# Shaping a helical minibinder against CyaY

The target is the bacterial iron donor protein CyaY, a member of the frataxin family. The site lies mostly across the face of its beta sheet, with a short helical turn and nearby loops at the edges.

Target sequence: MHMEEKEYRQVVDQTFKTIERAFDGVDPDVAEFEFSQGAVTILFSDKSRCILSTQPSVRQIWLAAASRGIAHHFDYNGKTSQWVDDKGKGVELTSYLRSLVRESVGVELNL

The binder is a 72-residue miniprotein that meets this site with two helices.

Starting binder sequence: NPKIEALKRGINAVHRLAVPLTTPYSDEIEDLRARGDLAGAERARKEWVSILAALDGIQDAMKAEIKRLENQ

Computed backbone of the complex, before any changes:
């Protein structure tokens, strides 16, 4: 582990706040961001959920999109300030989340 | 209020129950899709979604109880 735990927690907090702000202009009946009690869930109008969770021991953010039958494990790239999947597929968290929301409810997040 | 704090911890615990399901289900679905077994992948996806919906129902009940207690 070359990222300090304090730095990891700061970057995760900043990431979740950025995503939360992207939902400020979104009708909550269409999609909403729920950050409460240490859990992050994006709830869509069809009651499906996307779950974001932290994995501090490996310094990752995990995304589960069961509606698509997929998950991504993201590593932080400090040079680009991006979360990128750990399997070399080039999946980037904010880009993936924009596409997920657009495909689920037709909304373009400002990320 | 100790009940509200316990319910908040319970909501986090339910979220943590959902996390270990991610890798087994996503790996199985990915494998089935790669092999062309789309019916099997859809069954696994539906199972995963169904379990998460049940956990969400438990969390929703806890959130409703917090709201009721805050209105006392």
């Amino acid at each position: 582990m070359h990222m300090e735990e304090k730095e990891y927690r700061q970057v995760v907090d900043q990431t979740f706040k950025t995503i939360e702000r992207a939902f400020d202009g979104v009708d909550p009946d269409v999609a909403e961001f729920e950050f409460s009690q240490g859990a992050v869930t994006i709830l869509f109008s069809d009651k499906s959920r996307c779950i974001l969770s932290t994995q501090p021991s490996v310094r990752q953010i995990w995304l589960a999109a069961a509606s698509r039958g997929i998950a991504h494990h993201f590593d932080y790239n400090g040079k680009t300030s991006q979360w990128v999947d750990d399997k070399g597929k080039g999946v980037e968290l904010t880009s993936y989340l924009r596409s997920l929301v657009r495909e689920s409810v037709g909304v373009e997040l400002n990320l | 209020n100790p009940k509200i704090e316990a319910l908040k911890r319970g909501i986090n615990a339910v979220h943590r129950l959902a996390v270990p399901l991610t890798t087994p289900y996503s790996d199985e679905i990915e494998d089935l899709r790669a092999r062309g077994d789309l019916a099997g992948a859809e069954r696994a996806r539906k199972e995963w979604v169904s379990i998460l919906a049940a956990l969400d129902g438990i969390q929703d009940a806890m959130k409703a109880e917090i709201k009721r207690l805050e209105n006392q």

Every structure and effect described here comes from computer prediction, with nothing measured in a lab. Each round mutates the template, meaning the best design so far, and is judged against it. Position numbers refer to the binder, and target residues are always identified as such.

## Helix 1, the sheet and its edge

Problem: What does K to M at position 8 do?

Solution: Computed binding goes down, and the template stays. K8, early in helix 1, has no stable contact with the target in the starting design, yet the M8 variant cannot be placed reliably on CyaY. The contacts do not explain this result.

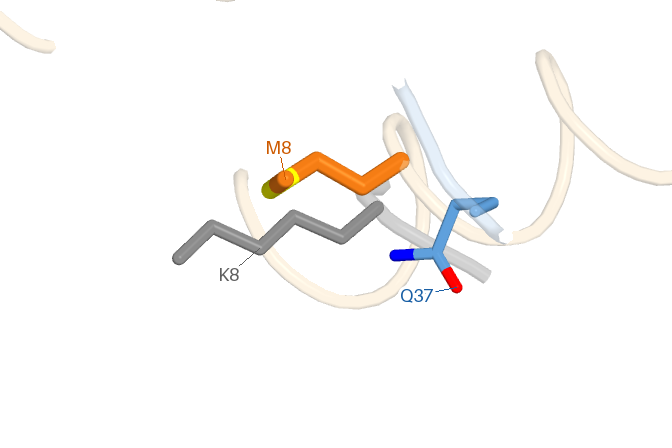
K to M at position 8 near target Q37, with the old side chain in gray, the new one in orange and the target in blue. Each close-up shows one of several predicted models, with close polar atoms joined by dashes; the description keeps to bonds found in a majority of the models.

Problem: How does V to K at position 19 fare?

Solution: Predicted affinity rises sharply, and K19 enters the template. V19 only grazes target S53 and Q55, whereas K19 hydrogen bonds to the backbone of target T54 and rests against target W62. Lysine probably suits this spot because its long carbon chain can lie on a ring while its tip reaches a polar partner. Elsewhere, binder D27 gains a salt bridge to target K87, and binder W48 loses contact with target A64.

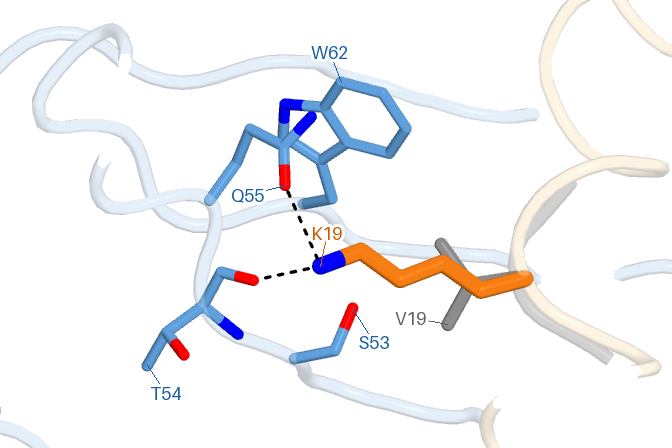
V to K at position 19, with target S53, T54, Q55 and W62.

Problem: What follows from I to V at position 11?

Solution: Computed binding is about the same, so the template keeps I11. Both side chains lie against target Q37, which suggests that this loop contact does not need the extra carbon of isoleucine.

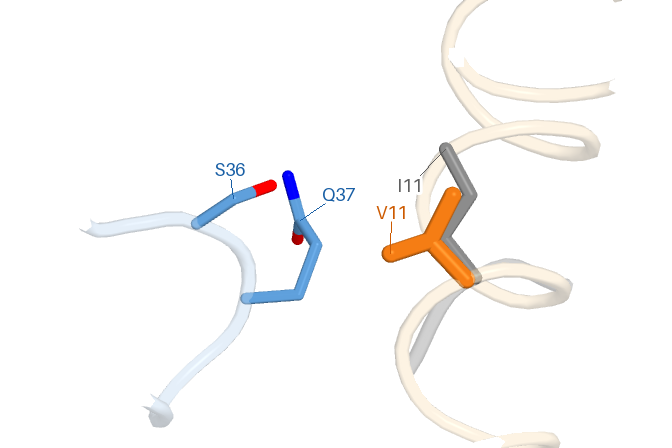
I to V at position 11, with target S36 and Q37.

Problem: What is the effect of K to Y at position 19?

Solution: The variant is predicted to bind worse, and K19 stays. Y19 leans on target S53 but gives up both the bond to target T54 and the packing on target W62. Binder K8 and I11, which both touch target Q37 in this template, lose that contact. A rigid ring seems unable to follow the path of the flexible lysine.

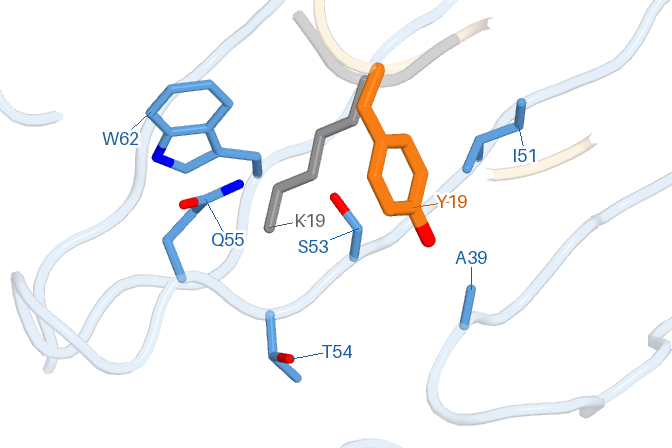
K to Y at position 19, with target residues including S53, T54 and W62.

## Helix 2 and the target's helical turn

Problem: What happens with R to A at position 45?

Solution: The mutation is predicted to weaken binding greatly and is set aside. In the template, R45 reaches from helix 2 to hydrogen bond with the backbone of target S67 and to touch target G69. Alanine is short and has no side-chain donor, which may be why the variant finds no dependable placement.

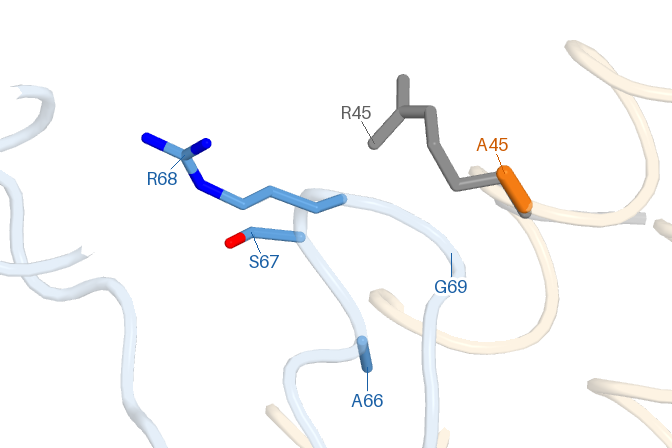
R to A at position 45, overlaid on the template's pose, with target A66, S67, R68 and G69.

Problem: How do R to H at position 45 and D to Q at position 56 fare together?

Solution: Predicted affinity falls steeply, and neither mutation is kept. The template links R45 to the backbone of target S67 and pairs D56 with target R49 in a salt bridge. Histidine has less reach than arginine, and glutamine has no charge, but the variant's pose is too uncertain to read and the blame cannot be divided.

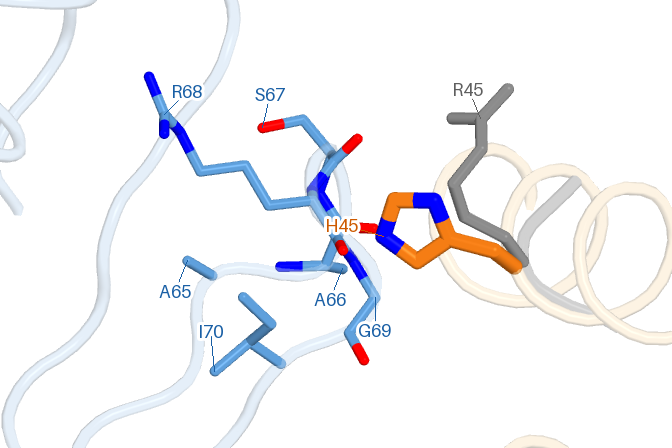
R to H at position 45, overlaid on the template's pose, with target A65 through I70.

## Both helices across the sheet

Problem: What does H to Q at position 15 change?

Solution: It is predicted to impair binding, so H15 remains. The histidine ring on helix 1 sits against target A39, while Q15 only skims target S36 and Q37. Binder K8 and I11 also lose their hold on target Q37. The flat ring may help seat this end of the helix.

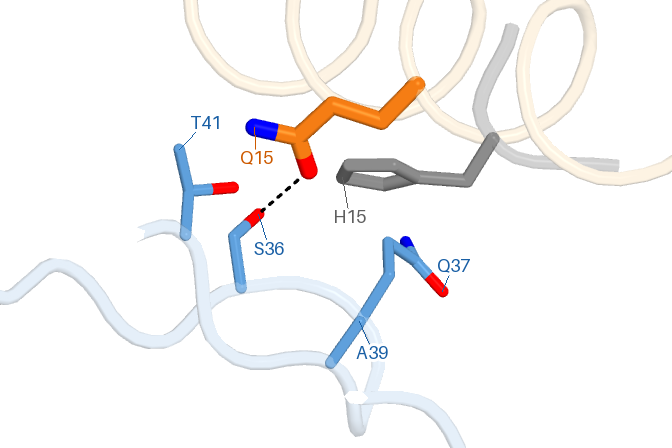
H to Q at position 15, with target S36, Q37, A39 and T41.

Problem: What comes of K to V at position 19 with L to I at position 52?

Solution: Computed binding goes far down, and the template holds. V19 now packs against target W62, L63, A64, A71 and H73, but the bond to target T54 is gone. On helix 2, L52 brushes target A66 and I52 has no lasting partner. Binder S26 gains bonds to the target backbone, while binder R45 loses its own and binder E30 loses a salt bridge to target K87. The earlier comparison of valine and lysine points to position 19, though I52 may contribute.

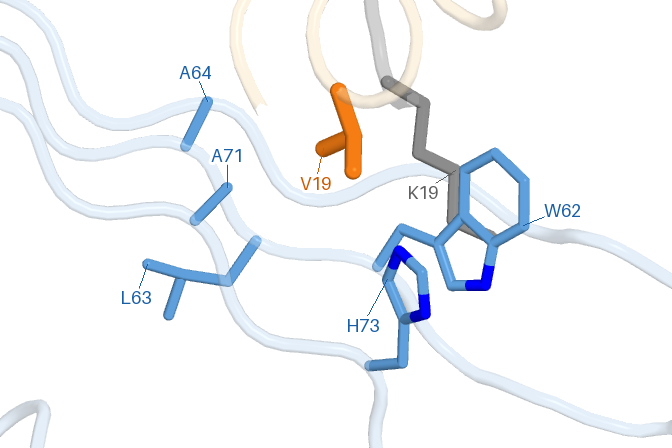
K to V at position 19, with the old binder overlaid on the new pose beside target W62, L63, A64, A71 and H73.

Problem: What about T to F at position 23 with L to M at position 52?

Solution: This design is predicted to bind better and becomes the template, carrying both mutations. T23 touches and hydrogen bonds to target H73, whereas F23 spreads across target W62, A71, H72 and H73. M52, like leucine, only brushes target A66, and the salt bridge from binder E30 to target K87 is lost. A phenyl ring on an aromatic patch is a plausible source of the gain, but neither mutation is tested alone.

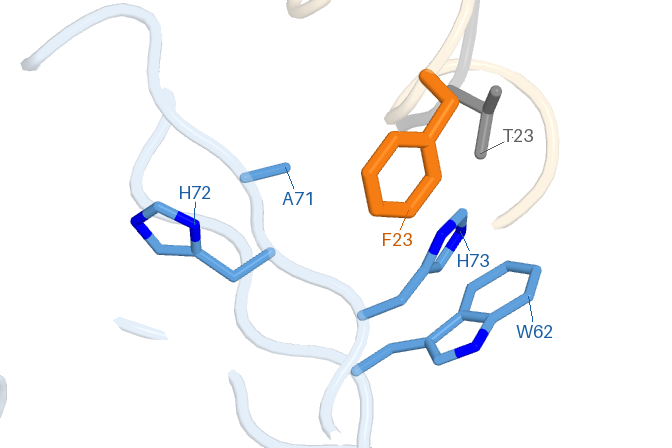
T to F at position 23, with target W62, A71, H72 and H73.

Problem: How does the design respond to S to M at position 26 and D to E at position 60?

Solution: Predicted affinity falls a long way, and the pair is dropped. S26 on helix 1 fits against target I70 and A71, while M26 meets target G69 and A71. On helix 2, the salt bridge from position 60 moves from target R49 to target K47. The binder shifts, with its N12 and H15 meeting target E34 and its contacts to target Q37 disappearing. Either longer side chain could be pushing it out of register.

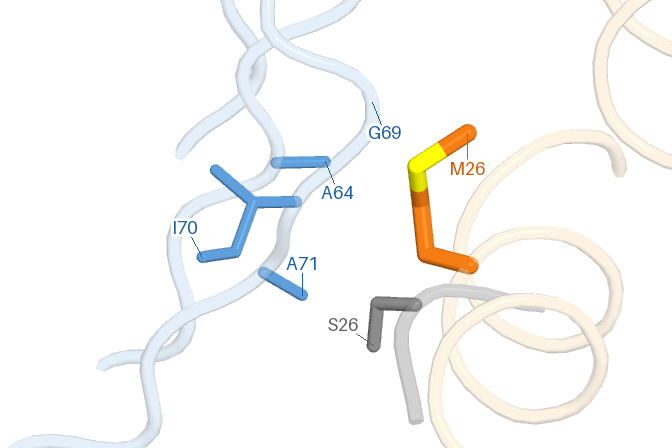
S to M at position 26, with target A64, G69, I70 and A71.

Problem: What results from K to V at position 19 with R to M at position 45?

Solution: Together they are predicted to impair binding severely, so the template is unchanged. K19 and R45 hydrogen bond to the target backbone at T54 and S67, respectively, and neither hydrophobic replacement can do the same. No trustworthy pose emerges, perhaps because each helix loses an anchor.

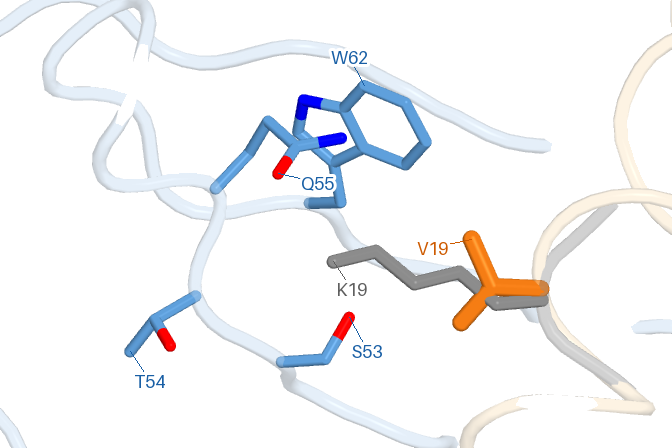
K to V at position 19, overlaid on the template's pose, with target S53, T54, Q55 and W62.

Problem: What does S to N at position 26 do?

Solution: The variant is predicted to bind much worse, and S26 stays. Serine nestles against target I70 and A71, while the N26 design has no clear placement. Both larger residues tried here, one polar and one hydrophobic, appear in poor variants. That suggests a tight space, although methionine comes with a second mutation.

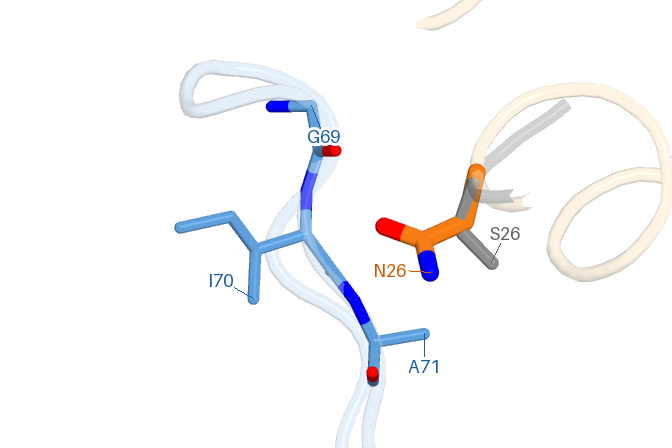
S to N at position 26, overlaid on the template's pose, with target G69, I70 and A71.

Problem: How does D to Y at position 56 fare?

Solution: Computed binding goes up, and Y56 joins the template. D56 forms a salt bridge with target R49. Tyrosine gives that up but still lies against the arginine and also reaches target I51. Binder T22 gains packing on target A64, and binder K63 no longer sits close to the like charge of target R49. Covering the arginine and its hydrophobic neighbor with a ring appears to be worth more than the charge pair.

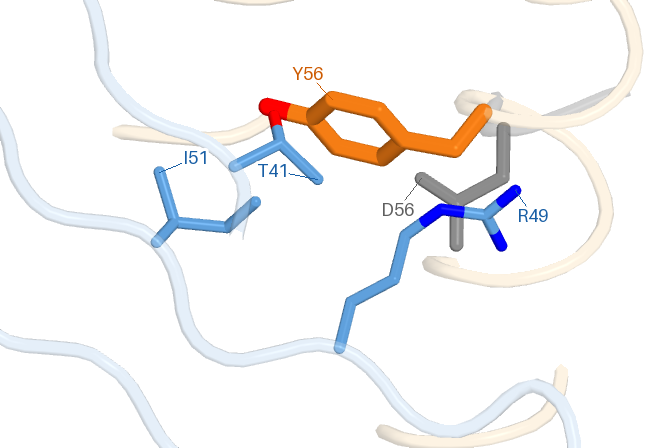
D to Y at position 56, with target T41, R49 and I51.

## The rims and center of the interface

Problem: What happens with I to T at position 29 and R to I at position 33?

Solution: The pair is predicted to weaken binding greatly and is not kept. Late in helix 1, I29 covers target G69 and R33 hydrogen bonds to the backbone of target R68. T29 hardly reaches the glycine, and I33 has no consistent contact. Farther away, binder N12 and H15 lose bonds to the target backbone and binder T22 leaves target A64. This rim may steady the whole helix, though the two mutations cannot be separated.

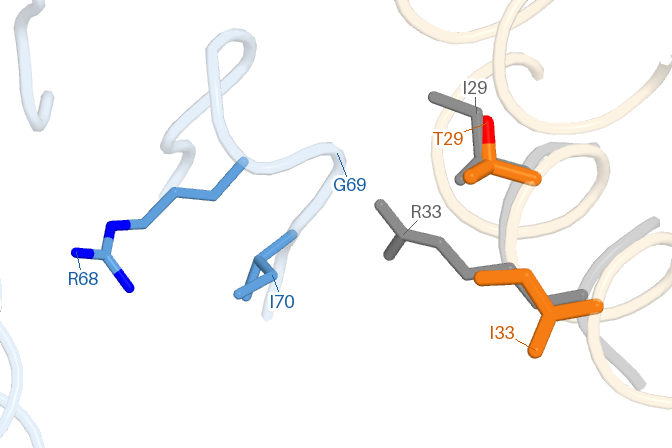
R to I at position 33 and I to T at position 29, with target R68, G69 and I70.

Problem: What follows from T to K at position 22 with Y to L at position 56?

Solution: Computed binding goes down sharply, leaving the template as it is. T22 rests on target A64 and Y56 on target R49 and I51, but the variant cannot be positioned with confidence. A long, charged lysine may crowd the center of the interface, and leucine may cover less than the ring does. Either could contribute.

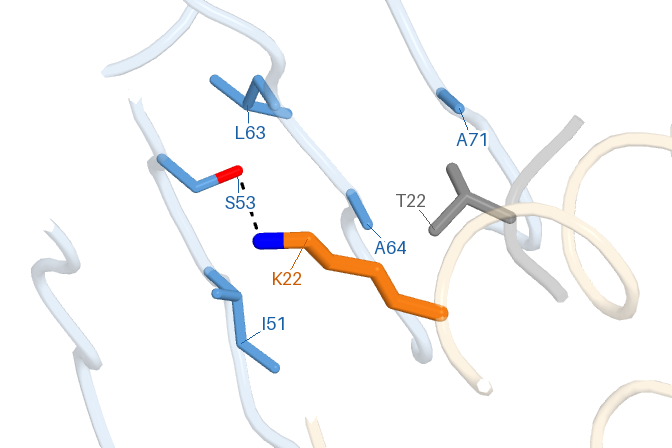
T to K at position 22, with target I51, S53, L63, A64 and A71.

Problem: What is the effect of K to E at position 8?

Solution: Predicted affinity is essentially unchanged, and the template retains K8. Lysine lies against target Q37, which glutamate only grazes, and binder N12 trades its bond to that residue's backbone for simple packing. The sign of the charge seems to matter little at this edge.

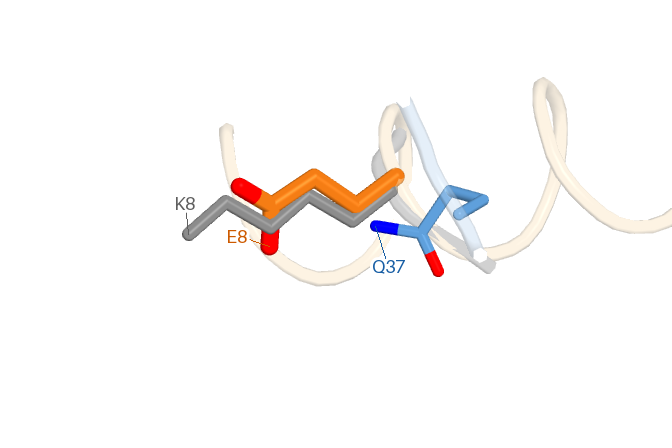
K to E at position 8, with target Q37.

Problem: What comes of M to I at position 52 with Y to D at position 56?

Solution: This variant is predicted to bind worse, so M52 and Y56 stay. Position 52 makes only glancing contact either way. D56 restores the salt bridge to target R49 but leaves target I51, and binder K63 is again near the positive charge of that arginine. Binder H15 and T22 each lose a contact too. The result fits the earlier preference for tyrosine, without isolating any effect of I52.

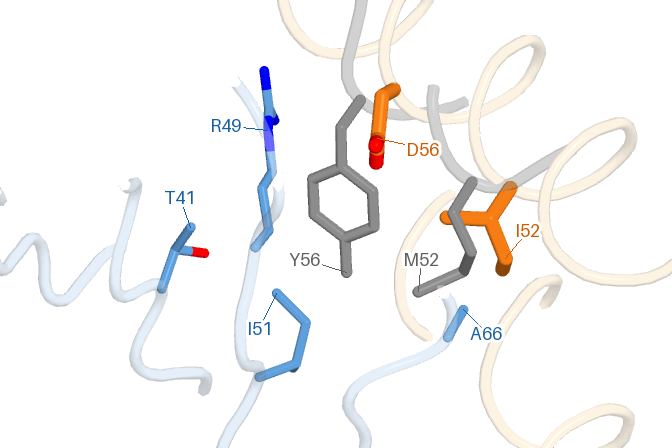
Y to D at position 56 and M to I at position 52, with target T41, R49, I51 and A66.

Problem: What does K to L at position 19 change?

Solution: Predicted affinity falls, and K19 is retained. In this template, lysine hydrogen bonds to target Q55 and the backbone of target T54 while lying on target W62. Leucine can make neither bond and only skims target S53 and W62. Binder H15, T22 and K63 also lose contacts, although binder S26 gains one. Hydrophobic bulk alone appears insufficient here.

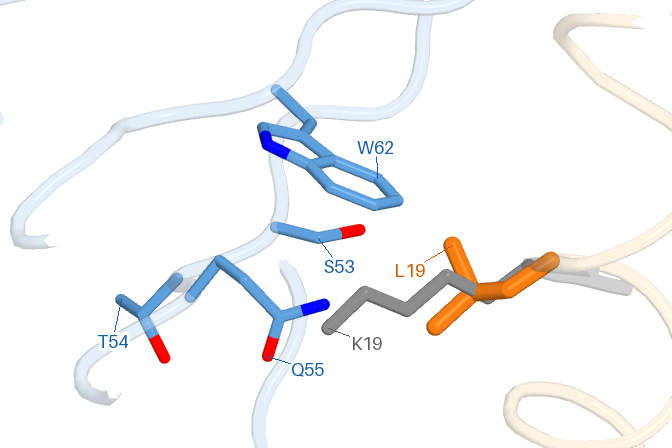
K to L at position 19, with target S53, T54, Q55 and W62.

Problem: How does K to H at position 19 fare?

Solution: The mutation is predicted to impair binding greatly, and the template stands. H19 hydrogen bonds to target S53 and Q55 and keeps the packing on target W62. Like valine, tyrosine and leucine, however, it misses the backbone of target T54, suggesting that this bond or lysine's positive charge is what counts. The contacts do not explain why the loss is so large.

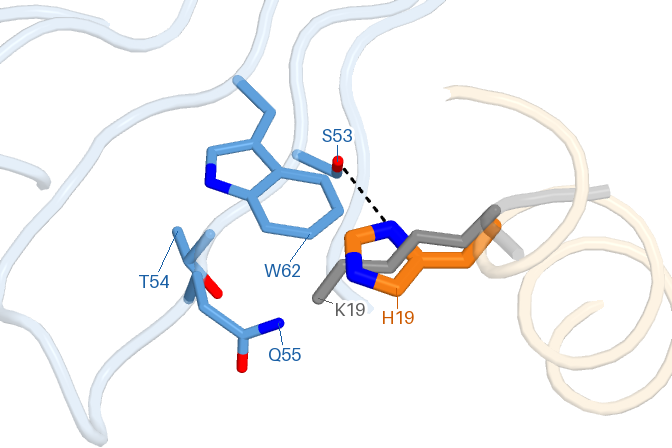
K to H at position 19, with target S53, T54, Q55 and W62.

## The whole interface

The best design is the template from round 13, which is predicted to bind far better than the start. It carries V to K at position 19, T to F at position 23, L to M at position 52 and D to Y at position 56.

Final binder sequence: NPKIEALKRGINAVHRLAKPLTFPYSDEIEDLRARGDLAGAERARKEWVSIMAALYGIQDAMKAEIKRLENQ

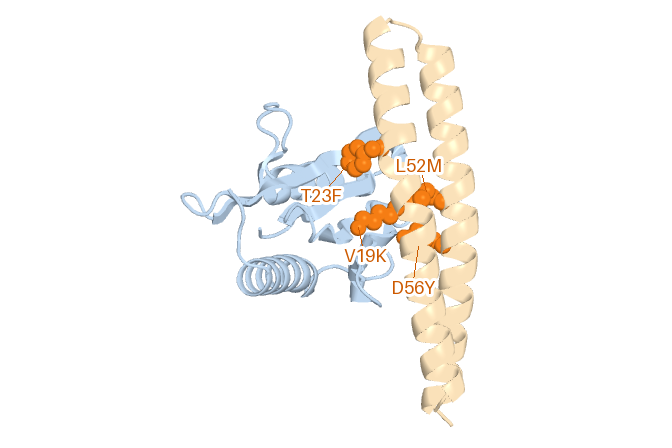
The final complex, with the target in pale blue, the binder in pale orange and the side chains that differ from the start as orange spheres.

The predictions favor a long, positively charged side chain on each helix that reaches the target's backbone: K19 to target T54, and R45 to target S67. They also favor rings laid across the sheet, with Y56 on target R49 and I51 and H15 on target A39. F23 on the aromatic patch around target W62 probably belongs with them, although it is tested only alongside M52.

Near the center, the predictions favor a small serine at position 26. Evidence from paired mutations also supports keeping T22, I29, R33 and D60. The edge by target Q37 is more tolerant, accepting valine at position 11 and either charge at position 8, though not methionine there. The changes to avoid, as modelled, are replacing K19, shortening R45, enlarging S26 and trading the ring at position 56 for aspartate's salt bridge.